# Minibinder against SlyA: mutations at the interface

The target is SlyA protein.

Target sequence: MNTLLADEGISYRQMQVLAWLAMEGDQSQADLSRCMGVEPPTVVSVIDRMERDGLIERKACPDDRRKRIISPTERALPVWERIIGCAKRINQRATKGLTKSEIATLRSLLERVHTNLEGD

Starting binder sequence: SFPRFPNLFAPFFFLIGAGEGAALAALARALRRAISALSFLASVDEDSSDEDIRRLRRRFRREALRNIRYILRFLEFGEALDAASEEEEEERRR

Modelled complex:
Amino acid sequence: MNTLLADEGISYRQMQVLAWLAMEGDQSQADLSRCMGVEPPTVVSVIDRMERDGLIERKACPDDRRKRIISPTERALPVWERIIGCAKRINQRATKGLTKSEIATLRSLLERVHTNLEGD
Amino acid sequence: SFPRFPNLFAPFFFLIGAGEGAALAALARALRRAISALSFLASVDEDSSDEDIRRLRRRFRREALRNIRYILRFLEFGEALDAASEEEEEERRR
């Protein structure tokens, strides 16, 4: 089965790094290890590969010169945009034929059901 | 600069790694399980004295909550994608 990651030439772990940077902003390797739930040596290996491929860069932290902050490069933008584009297509296929108003109503109704069940 | 996406749906990104088909199948499964659980809950007395029924009710209540939450996160993600697209268009008009 073909996957988006295979088409883009990145590993799943590399996609996770880009996702966490998009969600939380620039982070240290220790932060990424915690967020991704993987051991520090694994994160170091992934980050080293991404840096070699030009997808991320290491910057000095202003508050702690010994700490390196991982930041995405401009080369990562088109890769990330293709991943987001795929996610958008999946969302659009699942909601095909529904208006924005219908989707908002569906969301509101499900929130009400979820709240009712949670309160029990 | 790299766009910020604080509303990303982390389980959704894991499923993208498995492919579009797997992502849609997971959503379809969540819908089926939520509907089935809600149907069961509607079919039984909330205050049943039958211990087996009470145990099943608790199980299906948790199942409904889990799958409804998954569906809600998917819809929120779509909304976040739409908002980001609108922001991008406004910036180009300047």
């Amino acid at each position: 089965m073909n996957t988006l990651l295979a088409d883009e030439g990145i590993s799943y772990r590399q996609m996770q790094v880009l996702a966490w940077l998009a969600m939380e902003g620039d982070q240290s390797q220790a932060d990424l290890s915690r967020c991704m739930g993987v051991e520090p040596p694994t994160v170091v290996s992934v980050i080293d590969r991404m840096e070699r491929d030009g997808l991320i860069e290491r910057k000095a932290c202003p508050d702690d010169r010994r700490k390196r902050i991982i930041s995405p490069t401009e080369r990562a933008l088109p890769v990330w945009e293709r991943i987001i584009g795929c996610a958008k297509r999946i969302n659009q296929r699942a909601t095909k034929g529904l208006t924005k108003s219908e989707i908002a109503t569906l969301r509101s109704l499900l929130e009400r059901v979820h709240t009712n069940l949670e309160g029990d | 600069s790299f766009p910020r996406f604080p509303n990303l749906f982390a389980p959704f990104f894991f499923l993208i790694g498995a492919g579009e088909g797997a992502a849609l199948a997971a959503l379809a499964r969540a819908l089926r399980r939520a509907i089935s659980a809600l149907s069961f809950l509607a079919s039984v007395d909330e205050d049943s004295s039958d211990e087996d029924i009470r145990r099943l009710r608790r199980r299906f209540r948790r199942e409904a909550l889990r799958n409804i939450r998954y569906i809600l996160r998917f819809l929120e993600f779509g909304e976040a994608l739409d908002a980001a697209s609108e922001e991008e268009e406004e910036e180009r008009r300047r």

Every structure and outcome below is a model's prediction; none has been tested at the bench.

## E20R, L38K and F74L

The first design changes three binder residues. E20, on helix 2, packs on the target's I90 and R93 and forms a salt bridge with R93. L38, further along helix 2, packs on the target's V113. F74, on helix 3, packs on the target's I90, N91 and A94, while its backbone hydrogen-bonds to N91.

Should the binder carry E20R, L38K and F74L, its predicted affinity for the target will fall a long way. The starting design stays as the reference. The model gives no reliable placement for R20, K38 or L74, so there are no new contacts to read. One plausible factor is charge, since E20R sets a basic side chain against the target's R93, but the three mutations can't be separated here.

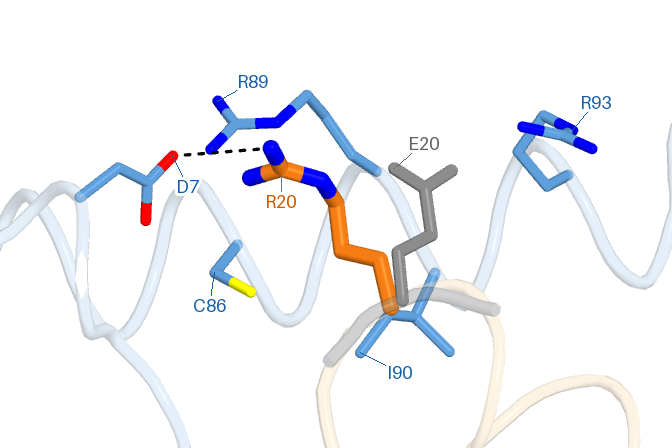
Close-up of E20R, with the old side chain in gray, the new one in orange and the target's residues, including R89, I90 and R93, in blue. Each close-up shows one of several predicted models, with close polar atoms joined by dashes; the text goes by what most predictions agree on, which may be fewer bonds.

## L75E

L75 sits on helix 3 of the binder and packs on the target's L106 and R107. The mutation swaps a greasy side chain for an acidic one.

What happens to predicted binding with L75E is that it goes up. This design becomes the new reference. E75 now packs on the target's I103 and forms a salt bridge with R107. Elsewhere, the binder's N7 gains contact with M23 and A10 with W20, while E86 loses its salt bridge with K100. The opposite charges of E75 and R107 may contribute, though the shifts elsewhere could matter as much.

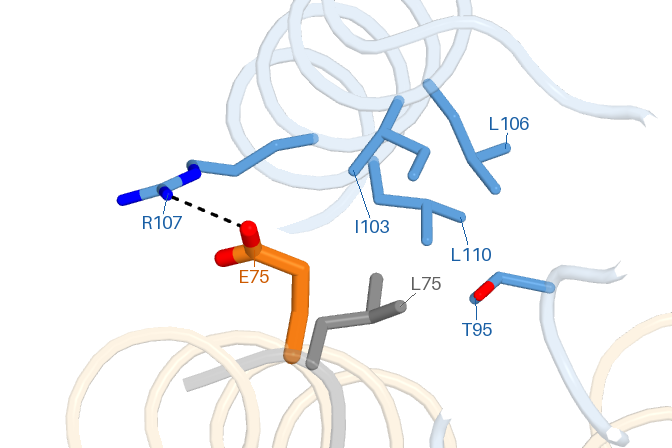
Close-up of L75E beside the target's I103, L106 and R107.

## F77W

F77 is on helix 3, and in the reference it has no steady contact with the target. The mutation keeps an aromatic ring but makes it larger.

Predicted interface for F77W against the target: likely much worse than that of the reference, which is kept. W77 does pack on the target's A87, and the binder's R4 and F13 pick up contacts with G25 and A19. Against that, F14 loses W20. These contacts don't account for so large a drop; the extra bulk of tryptophan may simply be hard to accommodate.

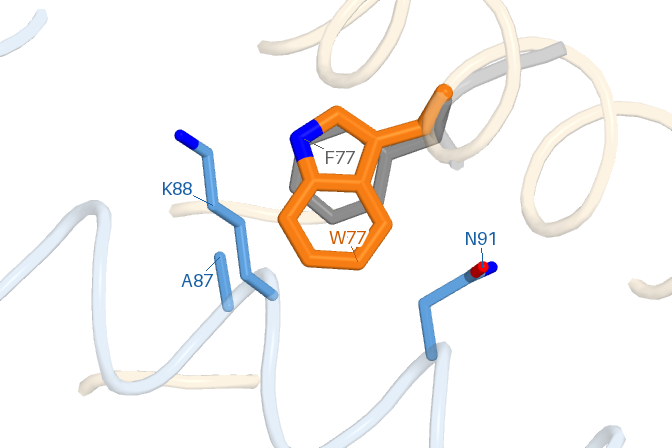
Close-up of F77W near the target's A87, K88 and N91.

## F13Q

F13, on helix 1, packs on the target's W80 and I83. Glutamine replaces its aromatic ring with a polar amide.

Computed for F13Q: far weaker binding to the target. The reference keeps F13. Q13 has no dependable position in the model, so its contacts can't be described. The likely reason is polarity, because an amide is a poor substitute for a ring against hydrophobic W80 and I83.

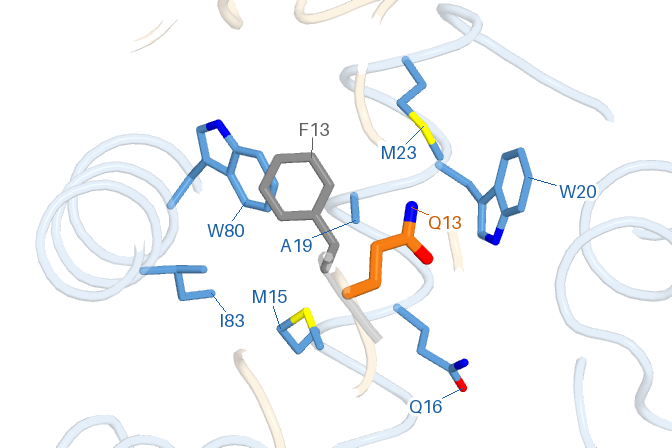
Close-up of F13Q among target residues that include M15, W80 and I83.

## P3V and F5I

Both residues lie in the loop that leads into helix 1. P3 packs on the target's L77 and W80. F5 packs on M23 and I84, and its backbone pairs with the backbone of A22 through a hydrogen bond.

For P3V with F5I, the predicted affinity shows a loss, and the reference doesn't change. V3 now makes a backbone hydrogen bond to W80 but no longer packs on L77. I5 keeps I84 and loses both M23 and the backbone pairing with A22. Isoleucine's smaller, non-aromatic side chain may cover less of the target, but either mutation could be responsible.

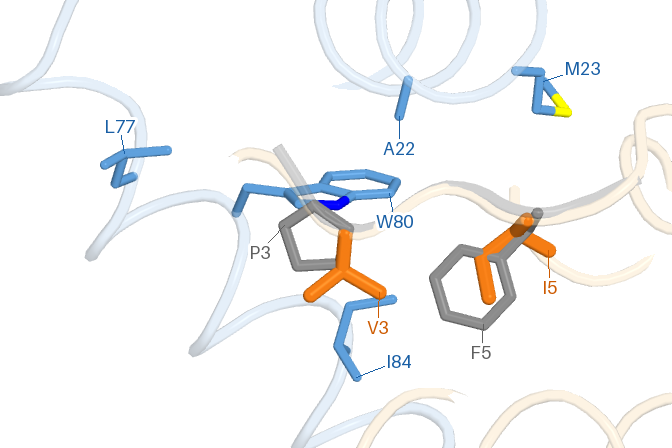
Close-up of P3V and F5I with the target's A22, M23, L77, W80 and I84.

## F14L, G19Y and F74T

F14, on helix 1, packs on the target's Q16, A19 and W20, and its backbone hydrogen-bonds to Y12. G19, in the loop after that helix, only brushes N2. F74, on helix 3, packs on N91.

The combined F14L, G19Y and F74T change seems to hurt badly, according to the model, and none of it is carried forward. L14 is left with a marginal touch on Y12, T74 with a similar one on N91, and Y19 just reaches M1 and N2. New contacts elsewhere, among them a salt bridge from the binder's R57 to D120, don't make up for this. Losing two aromatic rings probably costs hydrophobic contact, although the share of each mutation is unknown.

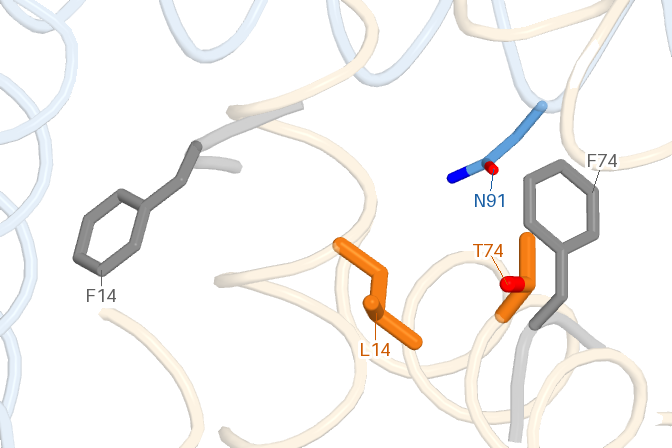
Close-up of F14L and F74T near the target's N91, with the old binder laid onto the new pose.

## L65F and E79N

Both positions are on helix 3. L65 packs on the target's H114, L117 and E118. E79 forms a salt bridge with R107.

Should the binder carry L65F and E79N, its affinity for the target is expected to fall. The reference holds. F65 touches the same three target residues as leucine did, whereas N79 has no steady contact. The binder's R61 also loses its hydrogen bond to the backbone of E118. Asparagine is neutral and can't replace the salt bridge with R107, which may explain part of the loss.

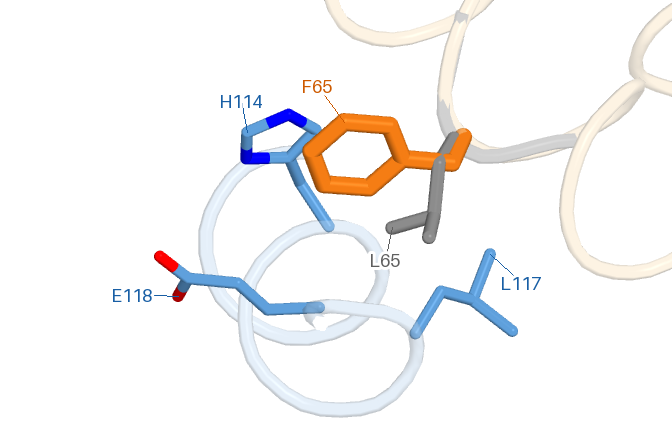
Close-up of L65F against the target's H114, L117 and E118.

## N7D, F13L and G19D

N7, on helix 1, packs on the target's M23 and hydrogen-bonds to E24. F13, one turn or so further on, packs on W80 and I83. G19, in the following loop, lies at the edge of N2.

What happens to predicted binding with N7D, F13L and G19D is that it goes down sharply, so the reference stands. None of the three new side chains is placed with any confidence. N7D puts an acid where the binder faces the target's acidic E24, and that repulsion is a reasonable suspect. F13L also removes an aromatic ring, and the design can't divide the blame.

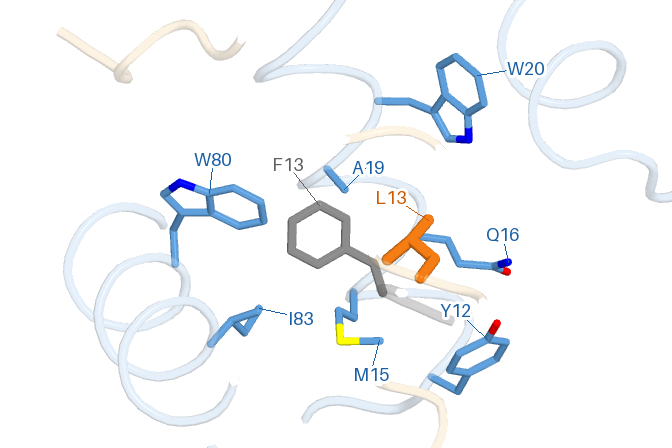
Close-up of F13L with the target's M15, W20, W80 and I83 among the residues drawn.

## P3R, E20H and E79D

P3, in the first loop, packs on the target's L77 and W80. E20, on helix 2, packs on I90 in the current reference. E79, on helix 3, holds its salt bridge with R107.

Predicted interface for P3R, E20H and E79D against the target: likely far worse than that of the reference, which remains in place. R3 loses L77 and W80 and makes only slight contact with A22. H20 packs on C86 and I90, and D79 keeps the salt bridge with R107. The clearest local loss is therefore at position 3, where a charged side chain suits a hydrophobic patch poorly, but the mutations were not tried singly.

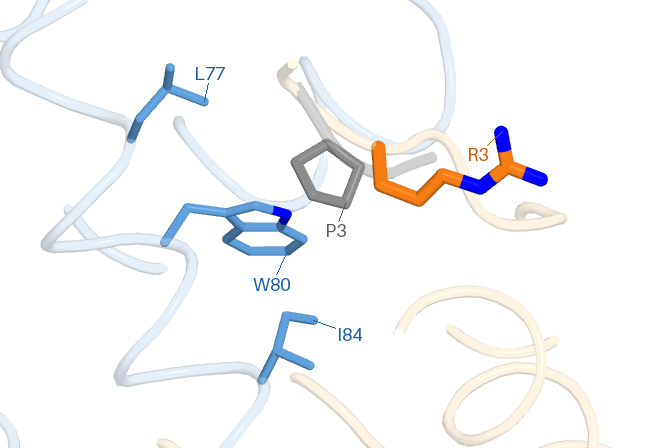
Close-up of P3R near the target's L77, W80 and I84.

## P6L, L27I and R61Q

P6, at the end of the first loop, skims the target's M23. L27, on helix 2, does much the same with A94. R61, on helix 3, packs on L117 and hydrogen-bonds to the backbone of L117 and E118.

Computed for P6L, L27I and R61Q together: much weaker binding to the target. The reference is unchanged. The model doesn't fix a trustworthy position for any of the new residues. R61 has the most to lose of the three, and glutamine is shorter and uncharged, but its part in the result is a guess.

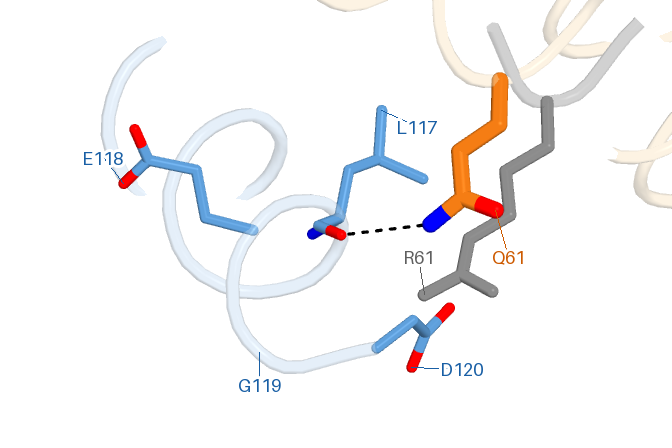
Close-up of R61Q with the target's L117, E118, G119 and D120.

## F2L and L72I

F2, near the start of the binder, packs on the target's A22, P72, A76, L77 and W80. L72, on helix 3, packs on R107, L110 and E111.

For F2L with L72I, the predicted affinity shows a gain, and both mutations join L75E in the reference. L2 touches all five target residues that F2 did. I72 keeps L110 and E111 but gives up R107. Elsewhere, the binder's R69 forms a salt bridge with E118, and E76 forms one with R107. Both new side chains remain hydrophobic, which fits the contacts they keep; which one helps is not resolved.

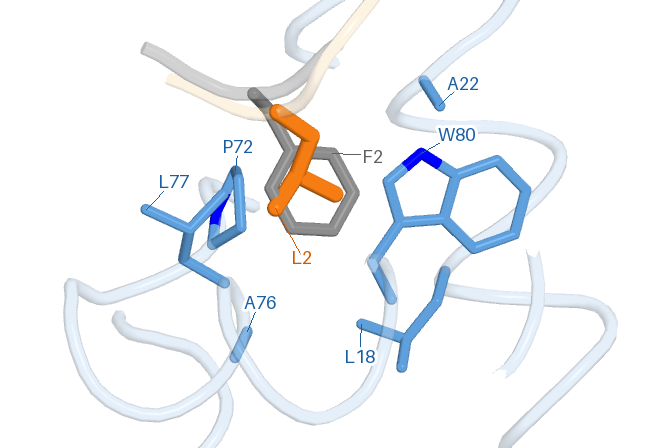
Close-up of F2L packed among the target's A22, P72, A76, L77 and W80.

## R4S, E20V and E88D

R4, in the first loop, packs on the target's A22 and hydrogen-bonds to its backbone. E20, on helix 2, packs on I90 and now forms salt bridges with R89 and R93. E88, near the end of helix 3, packs on E81 despite their matching charges.

The R4S, E20V and E88D change seems to hurt a great deal in the model, and the reference keeps its residues. No firm pose emerges for S4, V20 or D88. Valine has no charge to offer R89 and R93, a likely cost at position 20, though the other two mutations may add their own.

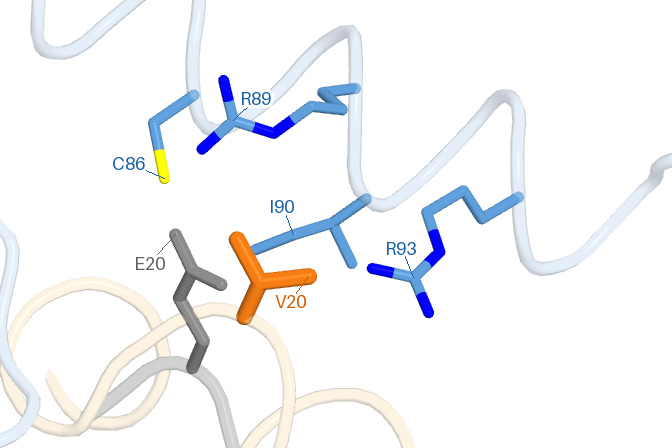
Close-up of E20V beside the target's C86, R89, I90 and R93.

## R4S, I72E and E76N

R4 has the same A22 contacts as before. I72, on helix 3, packs on the target's L110 and E111. E76, one turn along, packs on R107 and forms a salt bridge with it, while sitting close to the like-charged E111.

Should the binder carry R4S, I72E and E76N, its predicted affinity for the target will fall steeply. The reference is retained. Again the new side chains can't be located with confidence. I72E would bring an acid towards the target's E111, and E76N gives up the charge that pairs with R107. Either could contribute, as could R4S.

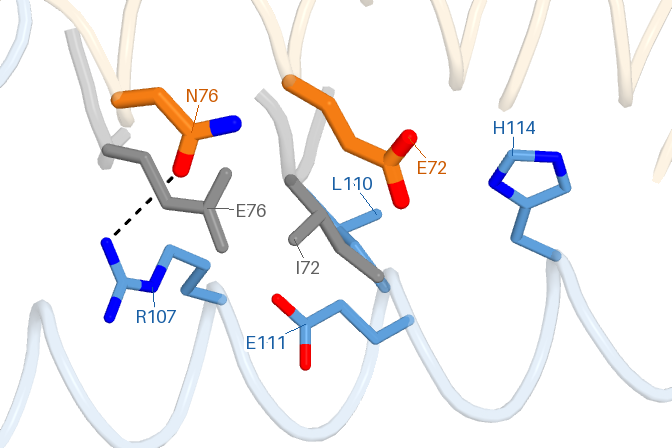
Close-up of I72E and E76N near the target's R107, L110, E111 and H114.

## S43A

S43 lies at the end of helix 2 and has no steady contact with the target. Alanine removes its hydroxyl group.

What happens to binding with S43A is that it stays put, as far as the model can tell. The reference keeps S43. A43 makes no steady contact either, so a neutral result is in line with a position away from the interface.

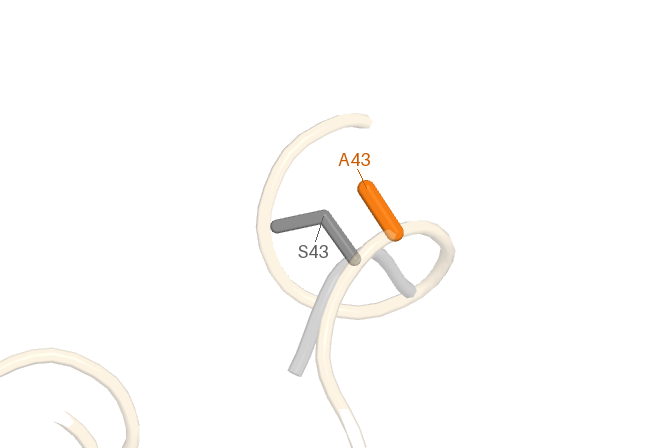
Close-up of S43A, where no target residue is close enough to be drawn.

## L81V

L81, on helix 3, packs on the target's A87 and K88. Valine is slightly smaller but just as hydrophobic.

Predicted interface for L81V against the target: likely about equal to that of the reference, which stays with leucine. V81 packs on the same two residues. The binder's S85 loses its hydrogen bond to K88, with no visible penalty in the prediction. Similar hydrophobic character probably explains why the swap is tolerated.

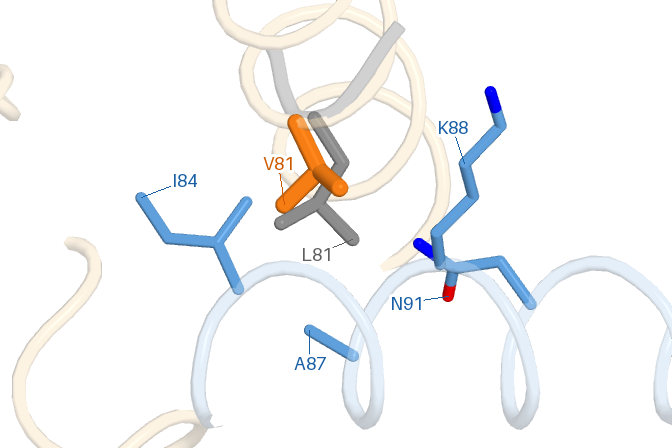
Close-up of L81V with the target's I84, A87, K88 and N91.

## F74S

F74, on helix 3, packs on the target's N91 and A94, and its backbone hydrogen-bonds to N91. Here it changes alone, to a small polar residue.

Computed for F74S: far weaker binding to the target. F74 stays in the reference. S74 has no well-defined pose, so the fate of its contacts is unclear. Serine is much too small to replace the surface of a phenylalanine ring, which is the likeliest reason.

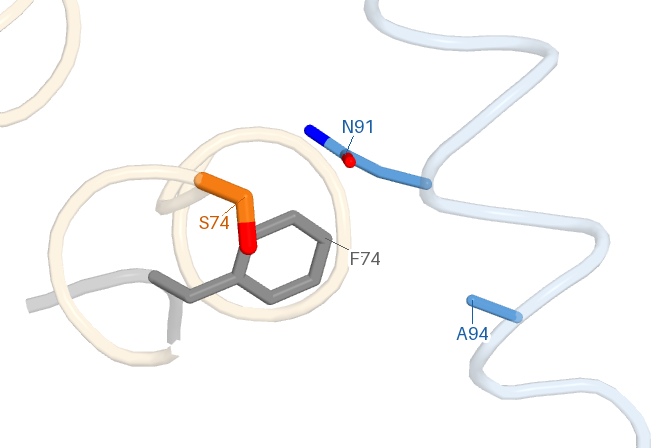
Close-up of F74S near the target's N91 and A94.

## V44T, E75L and E86G

V44, in the loop after helix 2, and E86, late in helix 3, have no steady contact with the target. E75, on helix 3, packs on I103 and forms a salt bridge with R107. E75L restores the residue found in the starting design.

For V44T, E75L and E86G, the predicted affinity shows a gain, and all three enter the reference. T44 and G86 still have no steady contact. L75 packs on L106 and R107 in place of the salt bridge. The binder's L65 gains a backbone hydrogen bond to H114, and R69 switches its salt bridge from E118 to E111. The contacts don't show which mutation is responsible, but they suggest that a charge at position 75 is not essential.

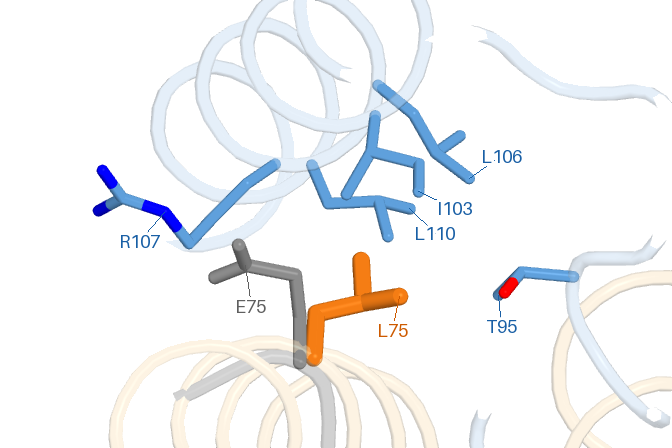
Close-up of E75L with the target's I103, L106 and R107 among the residues drawn.

## The best design

This last design is the best overall, and it is predicted to bind far better than the starting one. It differs from the start by F2L, V44T, L72I and E86G, with position 75 back to leucine.

Final binder sequence: SLPRFPNLFAPFFFLIGAGEGAALAALARALRRAISALSFLASTDEDSSDEDIRRLRRRFRREALRNIRYIIRFLEFGEALDAASGEEEEERRR

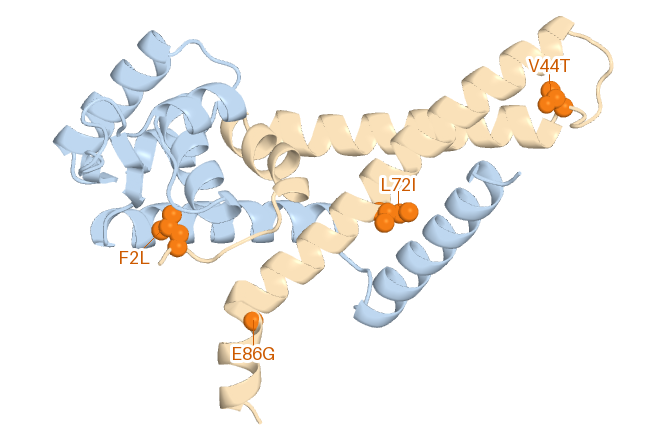
The whole final complex, with the target in pale blue, the binder in pale orange and the side chains that differ from the start as orange spheres.

## What this target wants from a binder

The predictions favor a largely hydrophobic binder face with charges placed at its edges. The clearest evidence is on the aromatic residues. F13, against W80 and I83, does not tolerate glutamine, and F74, against N91 and A94, does not tolerate serine. Other replacements at both positions also fail, but only in combinations. F77 should stay phenylalanine, since tryptophan alone is predicted to be much worse.

In the first loop, position 2 accepts leucine against A22, L77 and W80. Keeping P3, F5 and R4 is the safer choice, as every set that alters them does worse. On helix 3, position 72 suits an aliphatic side chain beside L110 and E111, and the set containing glutamate there fails. Position 81 takes leucine or valine equally well.

The target's R89, R93 and R107 favor acidic partners. E20 is worth keeping, because arginine, histidine and valine all appear in failed sets, though never alone. E76 and E79 probably deserve the same care, again on combined evidence. Position 75 remains open, since both glutamate and leucine occur in improved designs.

What to avoid, on these predictions, is a polar or much smaller side chain in place of a buried ring, extra bulk at position 77, and, more tentatively, new acids near E24 or E111. Positions without target contact, such as 43, offer little to gain directly. Single mutations at 3, 4, 20 and 61 would settle most of the remaining doubt.